Mutating a minibinder against ribose 5-phosphate isomerase B

The target is ribose 5-phosphate isomerase B: MPKLFIASDHTGFALKGELVSYVGLLGYEVEDLGAHELDPGDDYPDVVTPCALKVTQTPGSLGIVIGGSGQGEAMCANRVKGARAAIFYGQAQAIGAIDAQGAPSLDGFDIVRLAREHNDANILSLAARFITIEDAREAVRIFIETPFTAEERHVRRIGKF

The starting minibinder is: MSEFIHRAGLTLEEKEQLSDEEFEEWVKFVYKQNNRGKPFDEEDFQRQLQEARDIFREQQERR

The two are predicted to dock like this:
Amino acid sequence: MPKLFIASDHTGFALKGELVSYVGLLGYEVEDLGAHELDPGDDYPDVVTPCALKVTQTPGSLGIVIGGSGQGEAMCANRVKGARAAIFYGQAQAIGAIDAQGAPSLDGFDIVRLAREHNDANILSLAARFITIEDAREAVRIFIETPFTAEERHVRRIGKF
Amino acid sequence: MSEFIHRAGLTLEEKEQLSDEEFEEWVKFVYKQNNRGKPFDEEDFQRQLQEARDIFREQQERR
């Protein structure tokens, strides 16, 4: 059972509250690193960087960061050594096979599964302005529940980050 | 009550070991952790308890 860290500025504040509740009820330990109050003037790096540090310093943990588009949050998190942030900004149907084995797409959340399975993403960045609460919950559940496959080629490539 | 109902992280198997009363106490523990510093809101808690039951059922069905 991974420990979870979650952070957002004002743009994802309401969605963060929903996700903290949801993952807690799924049975995960979650630590909310802020914002703890809605402040329209806050700056996302002030909560995203500490969240990424917690993830990299806590073996087996995962992080969730939330912003308007999720782009700046992912970029910011990826400045922390050992953070591997991937973005979910909406369901996306693959236009062909999703891996070298020719596996077909399952649904619009394959990009989240692949971030875990192939890239060992340890942070998911969510675009609160572009996704429903229902899709955010599903993306987070899939992110938490999907293991890294740890195949040699993936480990080797990640080792070059 | 079981020792683990005062712990945030419970596996599906651990949830299945809980009586109905223990399950509610676990959800109350999670609710209080998520709402530290706020007055306890019984109506909001009851809504979250029902959601917790629905999530538990969904986890069992997905297994």

All structures here are computed rather than measured, so read every effect on binding as a prediction.

Trial 1 mutates the starting binder, our first baseline, in helix 4: glutamate 51 to tyrosine and glutamine 59 to valine. Glu51 forms a salt bridge with target Arg137, while Gln59 rests against target Leu26 and hydrogen bonds to its backbone. Predicted affinity decreases sharply. The model finds no reliable pose, plausibly because both polar links are lost.

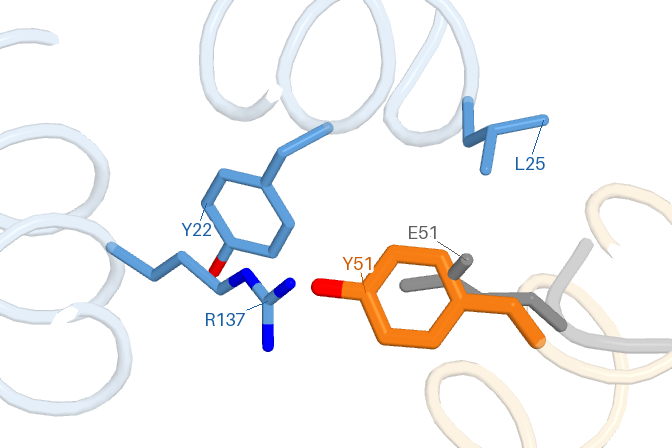
Glutamate 51 (gray, old) to tyrosine (orange, new), with target Tyr22, Leu25 and Arg137 in blue. Only one of the repeated predictions is pictured each time, with dashes for its possible hydrogen bonds; a bond that most other predictions lack is treated as absent in the text.

Trial 2 changes lysine 15 to threonine in helix 2, where the lysine hydrogen bonds to the backbone of target Leu25 and Leu26. The variant is predicted to bind worse. Its placement is uncertain, but threonine is probably too short to reach those carbonyls.

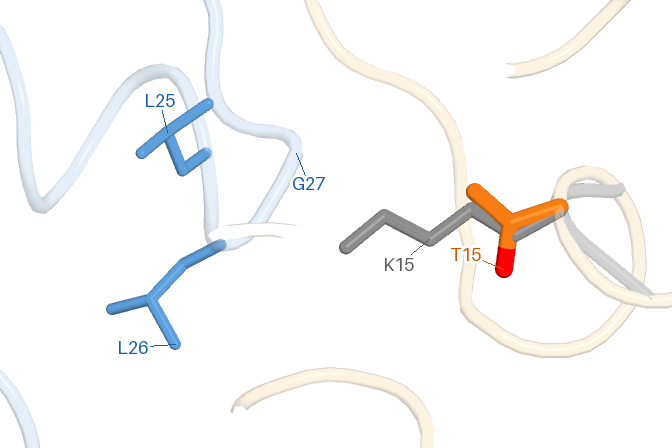
Lysine 15 to threonine, overlaid on the baseline pose, with target Leu25, Leu26 and Gly27.

Trial 3 combines lysine 15 to phenylalanine with glutamate 51 to valine, replacing that same hydrogen bond donor and the partner of target Arg137. By the model, this design is far less likely to bind. No dependable pose emerges, perhaps because neither hydrophobic replacement can make the original polar interactions.

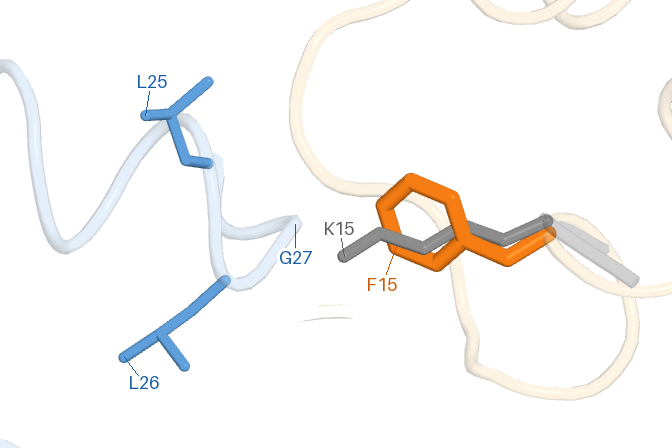
Lysine 15 to phenylalanine, overlaid on the baseline pose, with target Leu25, Leu26 and Gly27.

Trial 4 moves to helix 3 with valine 30 to serine and asparagine 34 to tyrosine. The old residues lie against target Gly24 and Val20, respectively. Predicted affinity decreases, and the pose is unresolved. Lost hydrophobic contact at 30 or added bulk at 34 could be responsible.

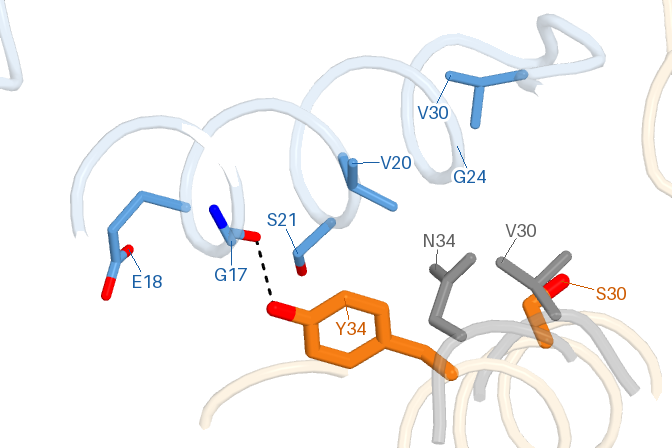
Asparagine 34 to tyrosine and valine 30 to serine, with target Gly17, Glu18, Val20, Ser21, Gly24 and Val30.

Trial 5 makes alanine 8 to glycine and arginine 62 to glutamine. Ala8, in a loop, touches target Glu29, and Arg62, in helix 4, lies against target Arg141 despite their shared positive charge. The pair is predicted to bind much worse. There is no trustworthy pose, and a looser loop or lost contact at 62 could each contribute.

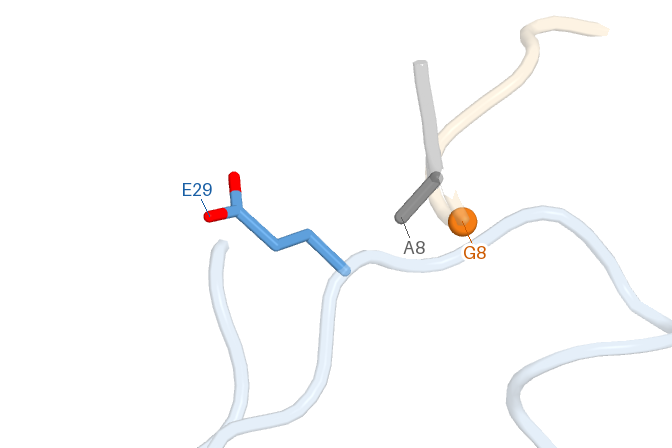
Alanine 8 to glycine, with target Glu29.

Trial 6 changes only asparagine 34 to aspartate, next to target Val20. The model rates it less likely to bind and cannot place it reliably. Since size hardly changes, the likely cost is putting a charge beside a hydrophobic side chain.

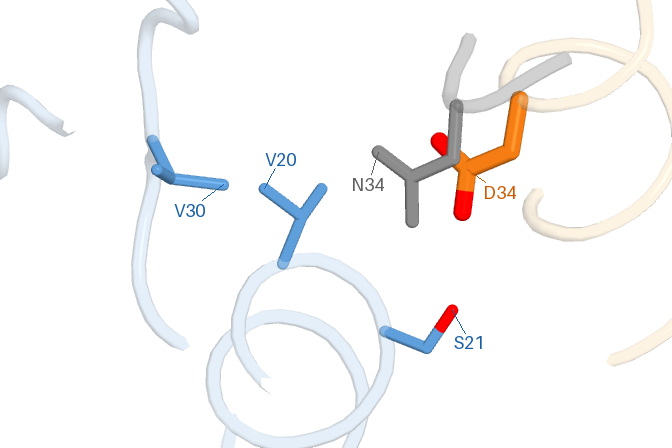
Asparagine 34 to aspartate, with target Val20, Ser21 and Val30.

Trial 7 pairs glutamine 59 to valine with arginine 62 to tyrosine, altering the residues that meet target Leu26 and Arg141. Predicted affinity decreases greatly, with no clear pose. Valine cannot keep glutamine's hydrogen bond to the target backbone, though either mutation could be at fault.

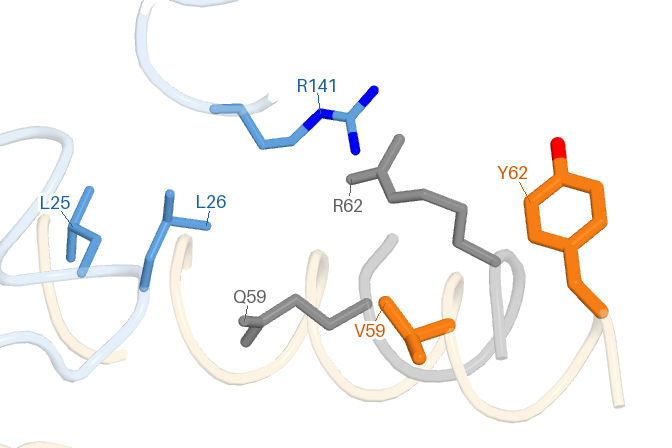
Glutamine 59 to valine and arginine 62 to tyrosine, with target Leu25, Leu26 and Arg141.

Trial 8 tests arginine 62 to histidine alone, opposite target Arg141. This variant is predicted to bind far worse, and its pose is uncertain. Easing charge repulsion would ordinarily help, so the contacts explain this poorly. Arginine's long side chain may provide packing that histidine cannot.

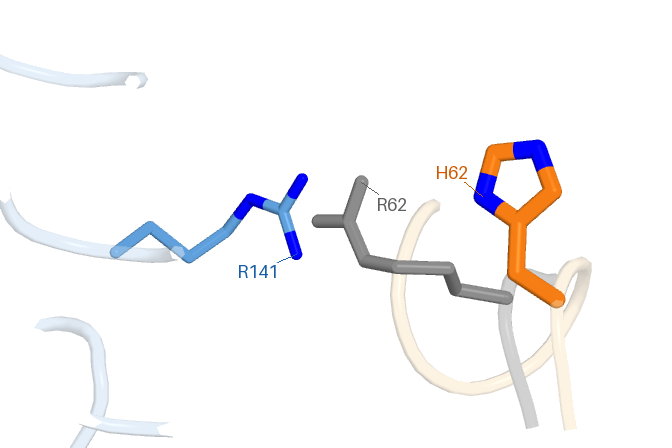
Arginine 62 to histidine, overlaid on the baseline pose, with target Arg141.

Trial 9 changes asparagine 34 to glycine, removing the side chain that meets target Val20. Predicted affinity increases, and this becomes the baseline. Gly34 only grazes target Gly17, Val20 and Ser21, but binder Val30 gains contact with target Ser21 and Leu25. Hydrogen bonds from binder Leu10 to target Gly27 and binder Lys15 to target Leu26 disappear, as does binder Gln59's packing against that leucine. Glycine probably lets helix 3 settle closer, outweighing those losses.

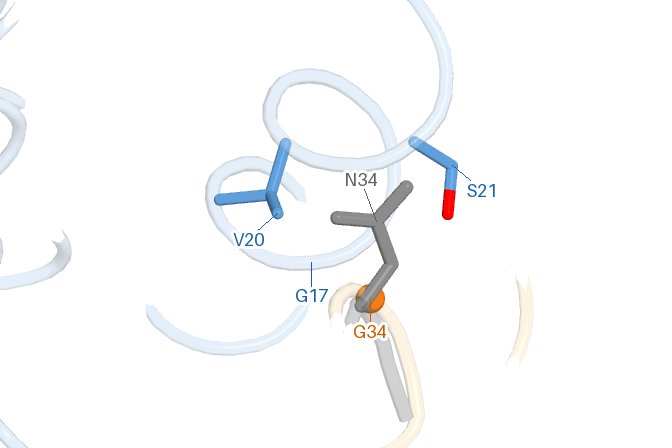
Asparagine 34 to glycine, the old binder overlaid on the new pose, with target Gly17, Val20 and Ser21.

Trial 10 makes leucine 10 to alanine and glutamate 51 to valine. Loop residue Leu10 brushes target Gly27, and Glu51 still pairs with target Arg137. Binding is much less likely, by the model, and no pose is convincing. The lost salt bridge is again a suspect, though it is not tested separately.

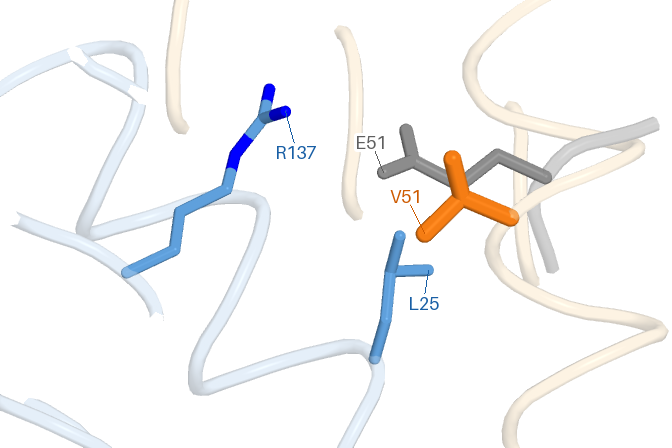
Glutamate 51 to valine, with target Leu25 and Arg137.

Trial 11 combines arginine 36 to glycine with glutamine 48 to valine. Arg36, in a loop, lightly contacts target Asp32 and His36, while Gln48, in helix 4, sits against target Leu25. Predicted affinity is essentially unchanged, so the baseline stays. Gly36 just reaches target His36 and Val48 skims target Leu25, suggesting that neither old side chain is essential here, or that the effects cancel.

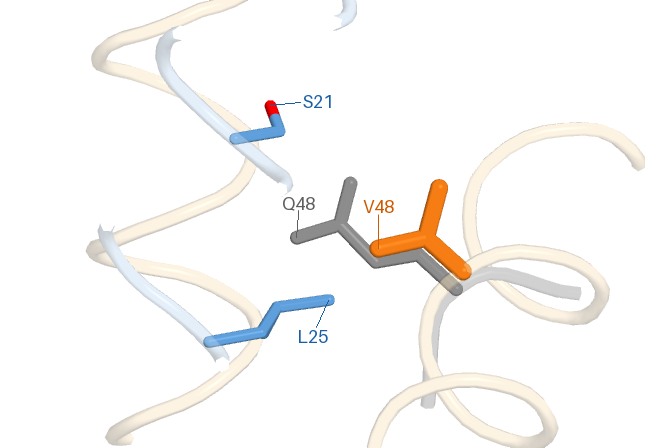
Glutamine 48 to valine, with target Ser21 and Leu25.

Trial 12 changes asparagine 35 to leucine, at a loop position in faint contact with target Ser21. The design is predicted to bind worse. Leu35 finds no lasting partner, while binder Arg36 now contacts target Phe13, forms a salt bridge with target Asp32 and approaches the positive target Lys16. That repulsion, or an unpartnered leucine, may outweigh the gains.

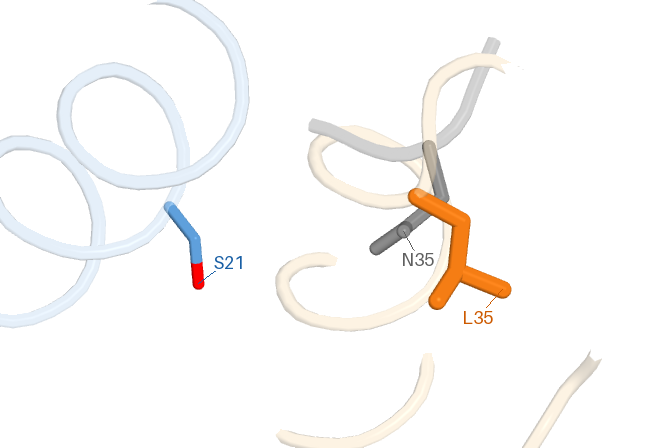
Asparagine 35 to leucine, with target Ser21.

Trial 13 makes alanine 8 to leucine and glycine 34 to tryptophan. Ala8 now grazes target Gly24 and Tyr28, and Gly34 skims target Gly17, Val20 and Ser21. Predicted affinity decreases steeply. Without a reliable pose the cause is uncertain, but tryptophan may be too bulky to fit against the target helix.

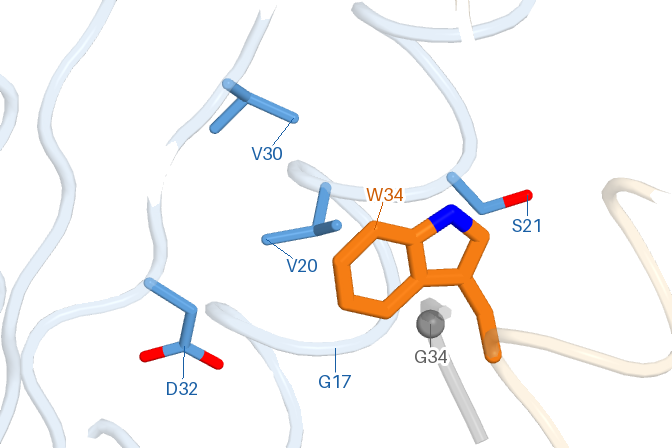
Glycine 34 to tryptophan, with target Gly17, Val20, Ser21, Val30 and Asp32.

Trial 14 takes alanine 8 to leucine by itself, near target Gly24 and Tyr28. It is predicted to bind better and joins Gly34 in the baseline. Leu8 lightly touches target Val20, Tyr28, Glu29 and Val30, probably gaining from its reach toward the two valines. This also points to tryptophan as the problem in trial 13.

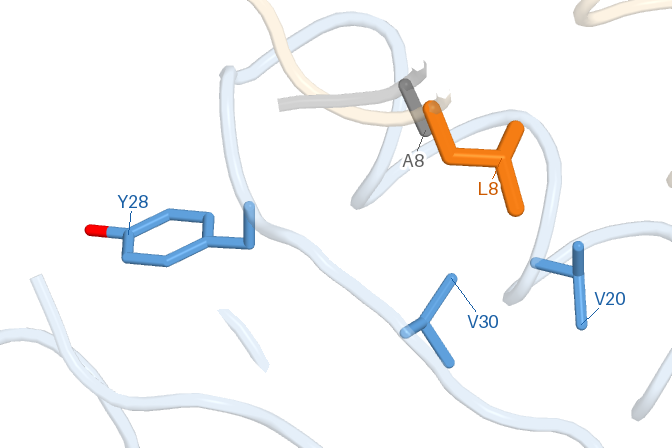
Alanine 8 to leucine, with target Val20, Tyr28 and Val30.

Trial 15 pairs glutamine 33 to alanine with glutamine 48 to leucine. Gln33, in helix 3, brushes target Val20, and Gln48 rests on target Leu25. The model finds this design more likely to bind, and both mutations enter the baseline. Ala33 keeps the light contact, Leu48 sits against target Ser21 and Leu25, and binder Val30 gains a backbone hydrogen bond to target Ser21. Better hydrophobic cover of target Leu25 is a plausible reason, but the smaller residue at 33 may also help.

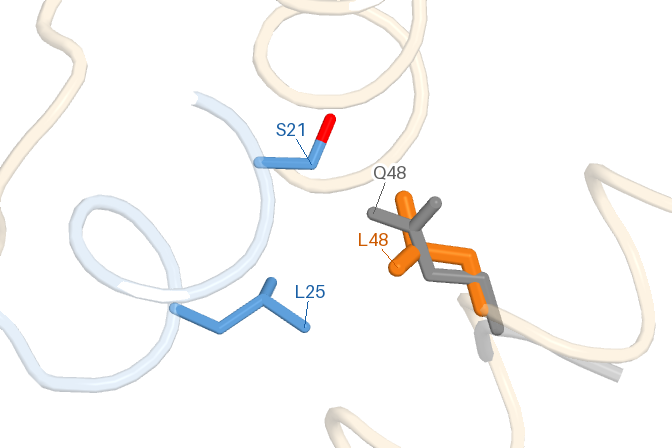
Glutamine 48 to leucine, with target Ser21 and Leu25.

Trial 16 changes glycine 9 to serine and glycine 34 to serine. Loop residue Gly9 skims target Gly24, Gly27, Tyr28 and Glu29, while Gly34 grazes target Gly17, Glu18, Val20 and Ser21. Predicted affinity decreases sharply, leaving no credible pose. Either site may lack room for a side chain or need glycine's backbone freedom.

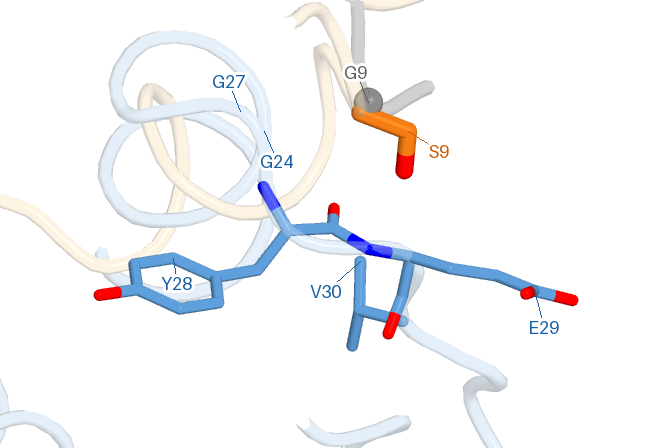
Glycine 9 to serine, overlaid on the baseline pose, with target Gly24, Gly27, Tyr28, Glu29 and Val30.

Trial 17 makes arginine 36 to glycine and leucine 48 to histidine. Arg36 now lies against target His36 and hydrogen bonds to it, and Leu48 covers target Ser21 and Leu25. The variant is predicted to bind far worse and cannot be placed with confidence. Polar histidine may suit that patch poorly. Gly36 is tolerated in trial 11, but the arginine has more contact to lose here.

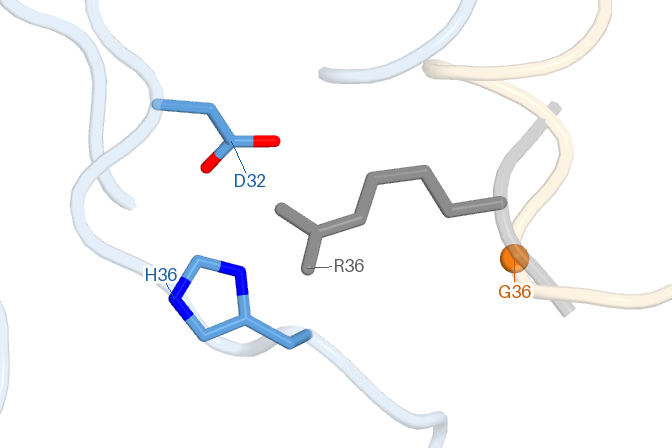
Arginine 36 to glycine, overlaid on the baseline pose, with target Asp32 and His36.

Trial 18 combines arginine 36 to lysine with alanine 52 to valine. Arg36 engages target His36, and Ala52, in helix 4, touches target Leu25. By the model, binding becomes much less likely, with no settled pose. Valine may crowd target Leu25, or lysine may miss the hydrogen bond made by arginine's broader head group.

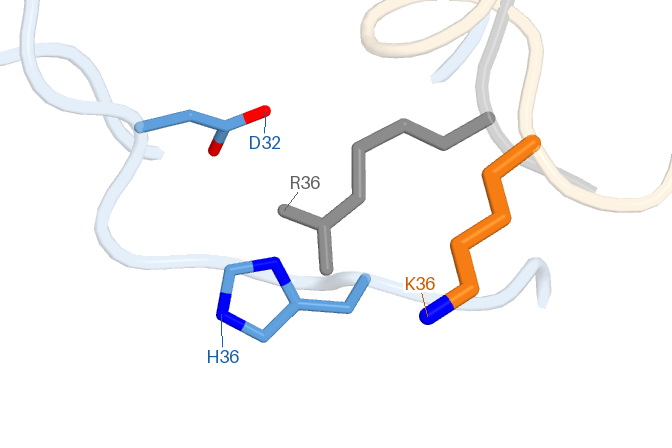
Arginine 36 to lysine, overlaid on the baseline pose, with target Asp32 and His36.

The best design overall is the one from trial 15, carrying alanine 8 to leucine, glutamine 33 to alanine, asparagine 34 to glycine and glutamine 48 to leucine. It is predicted to bind far better than the start, with a confidently modeled interface.

Its sequence is: MSEFIHRLGLTLEEKEQLSDEEFEEWVKFVYKAGNRGKPFDEEDFQRLLQEARDIFREQQERR

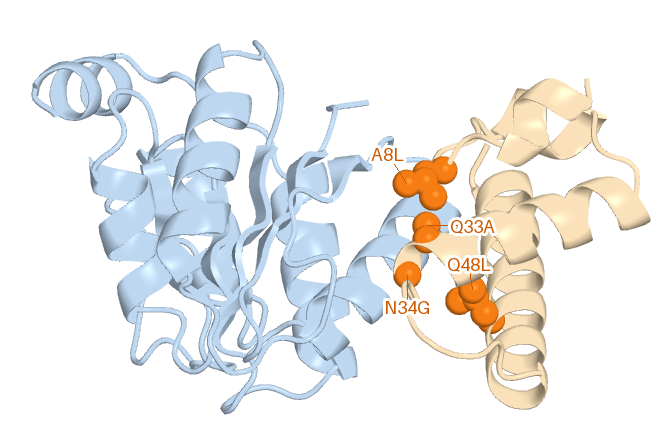
The final complex, with the target pale blue, the binder pale orange and side chains that differ from the start as orange spheres.

The predictions favor a binder that surrounds target Leu25 with hydrophobic side chains, here Trp26, Val30, Leu48, Ala52 and Ile55. They also favor glycine at binder position 34, facing the target helix, and a leucine at position 8 that reaches target Val30.

Around that core, the favored binder keeps long polar side chains. Lys15 and Gln59 hydrogen bond to the backbone of target Leu25 and Leu26, respectively, Glu51 pairs with target Arg137, and Arg36 meets target His36. Of these four, only Lys15 is tested alone. Binder Arg62 is also worth keeping, although it is not among the final contacts and its role is unclear.

The predictions argue against bulk or negative charge at binder position 34, leucine at 35 and shortening Lys15. On the weaker evidence of paired mutations, they also discourage serine at 9 or 34, histidine at 48, valine at 52 and giving up the salt bridge at 51.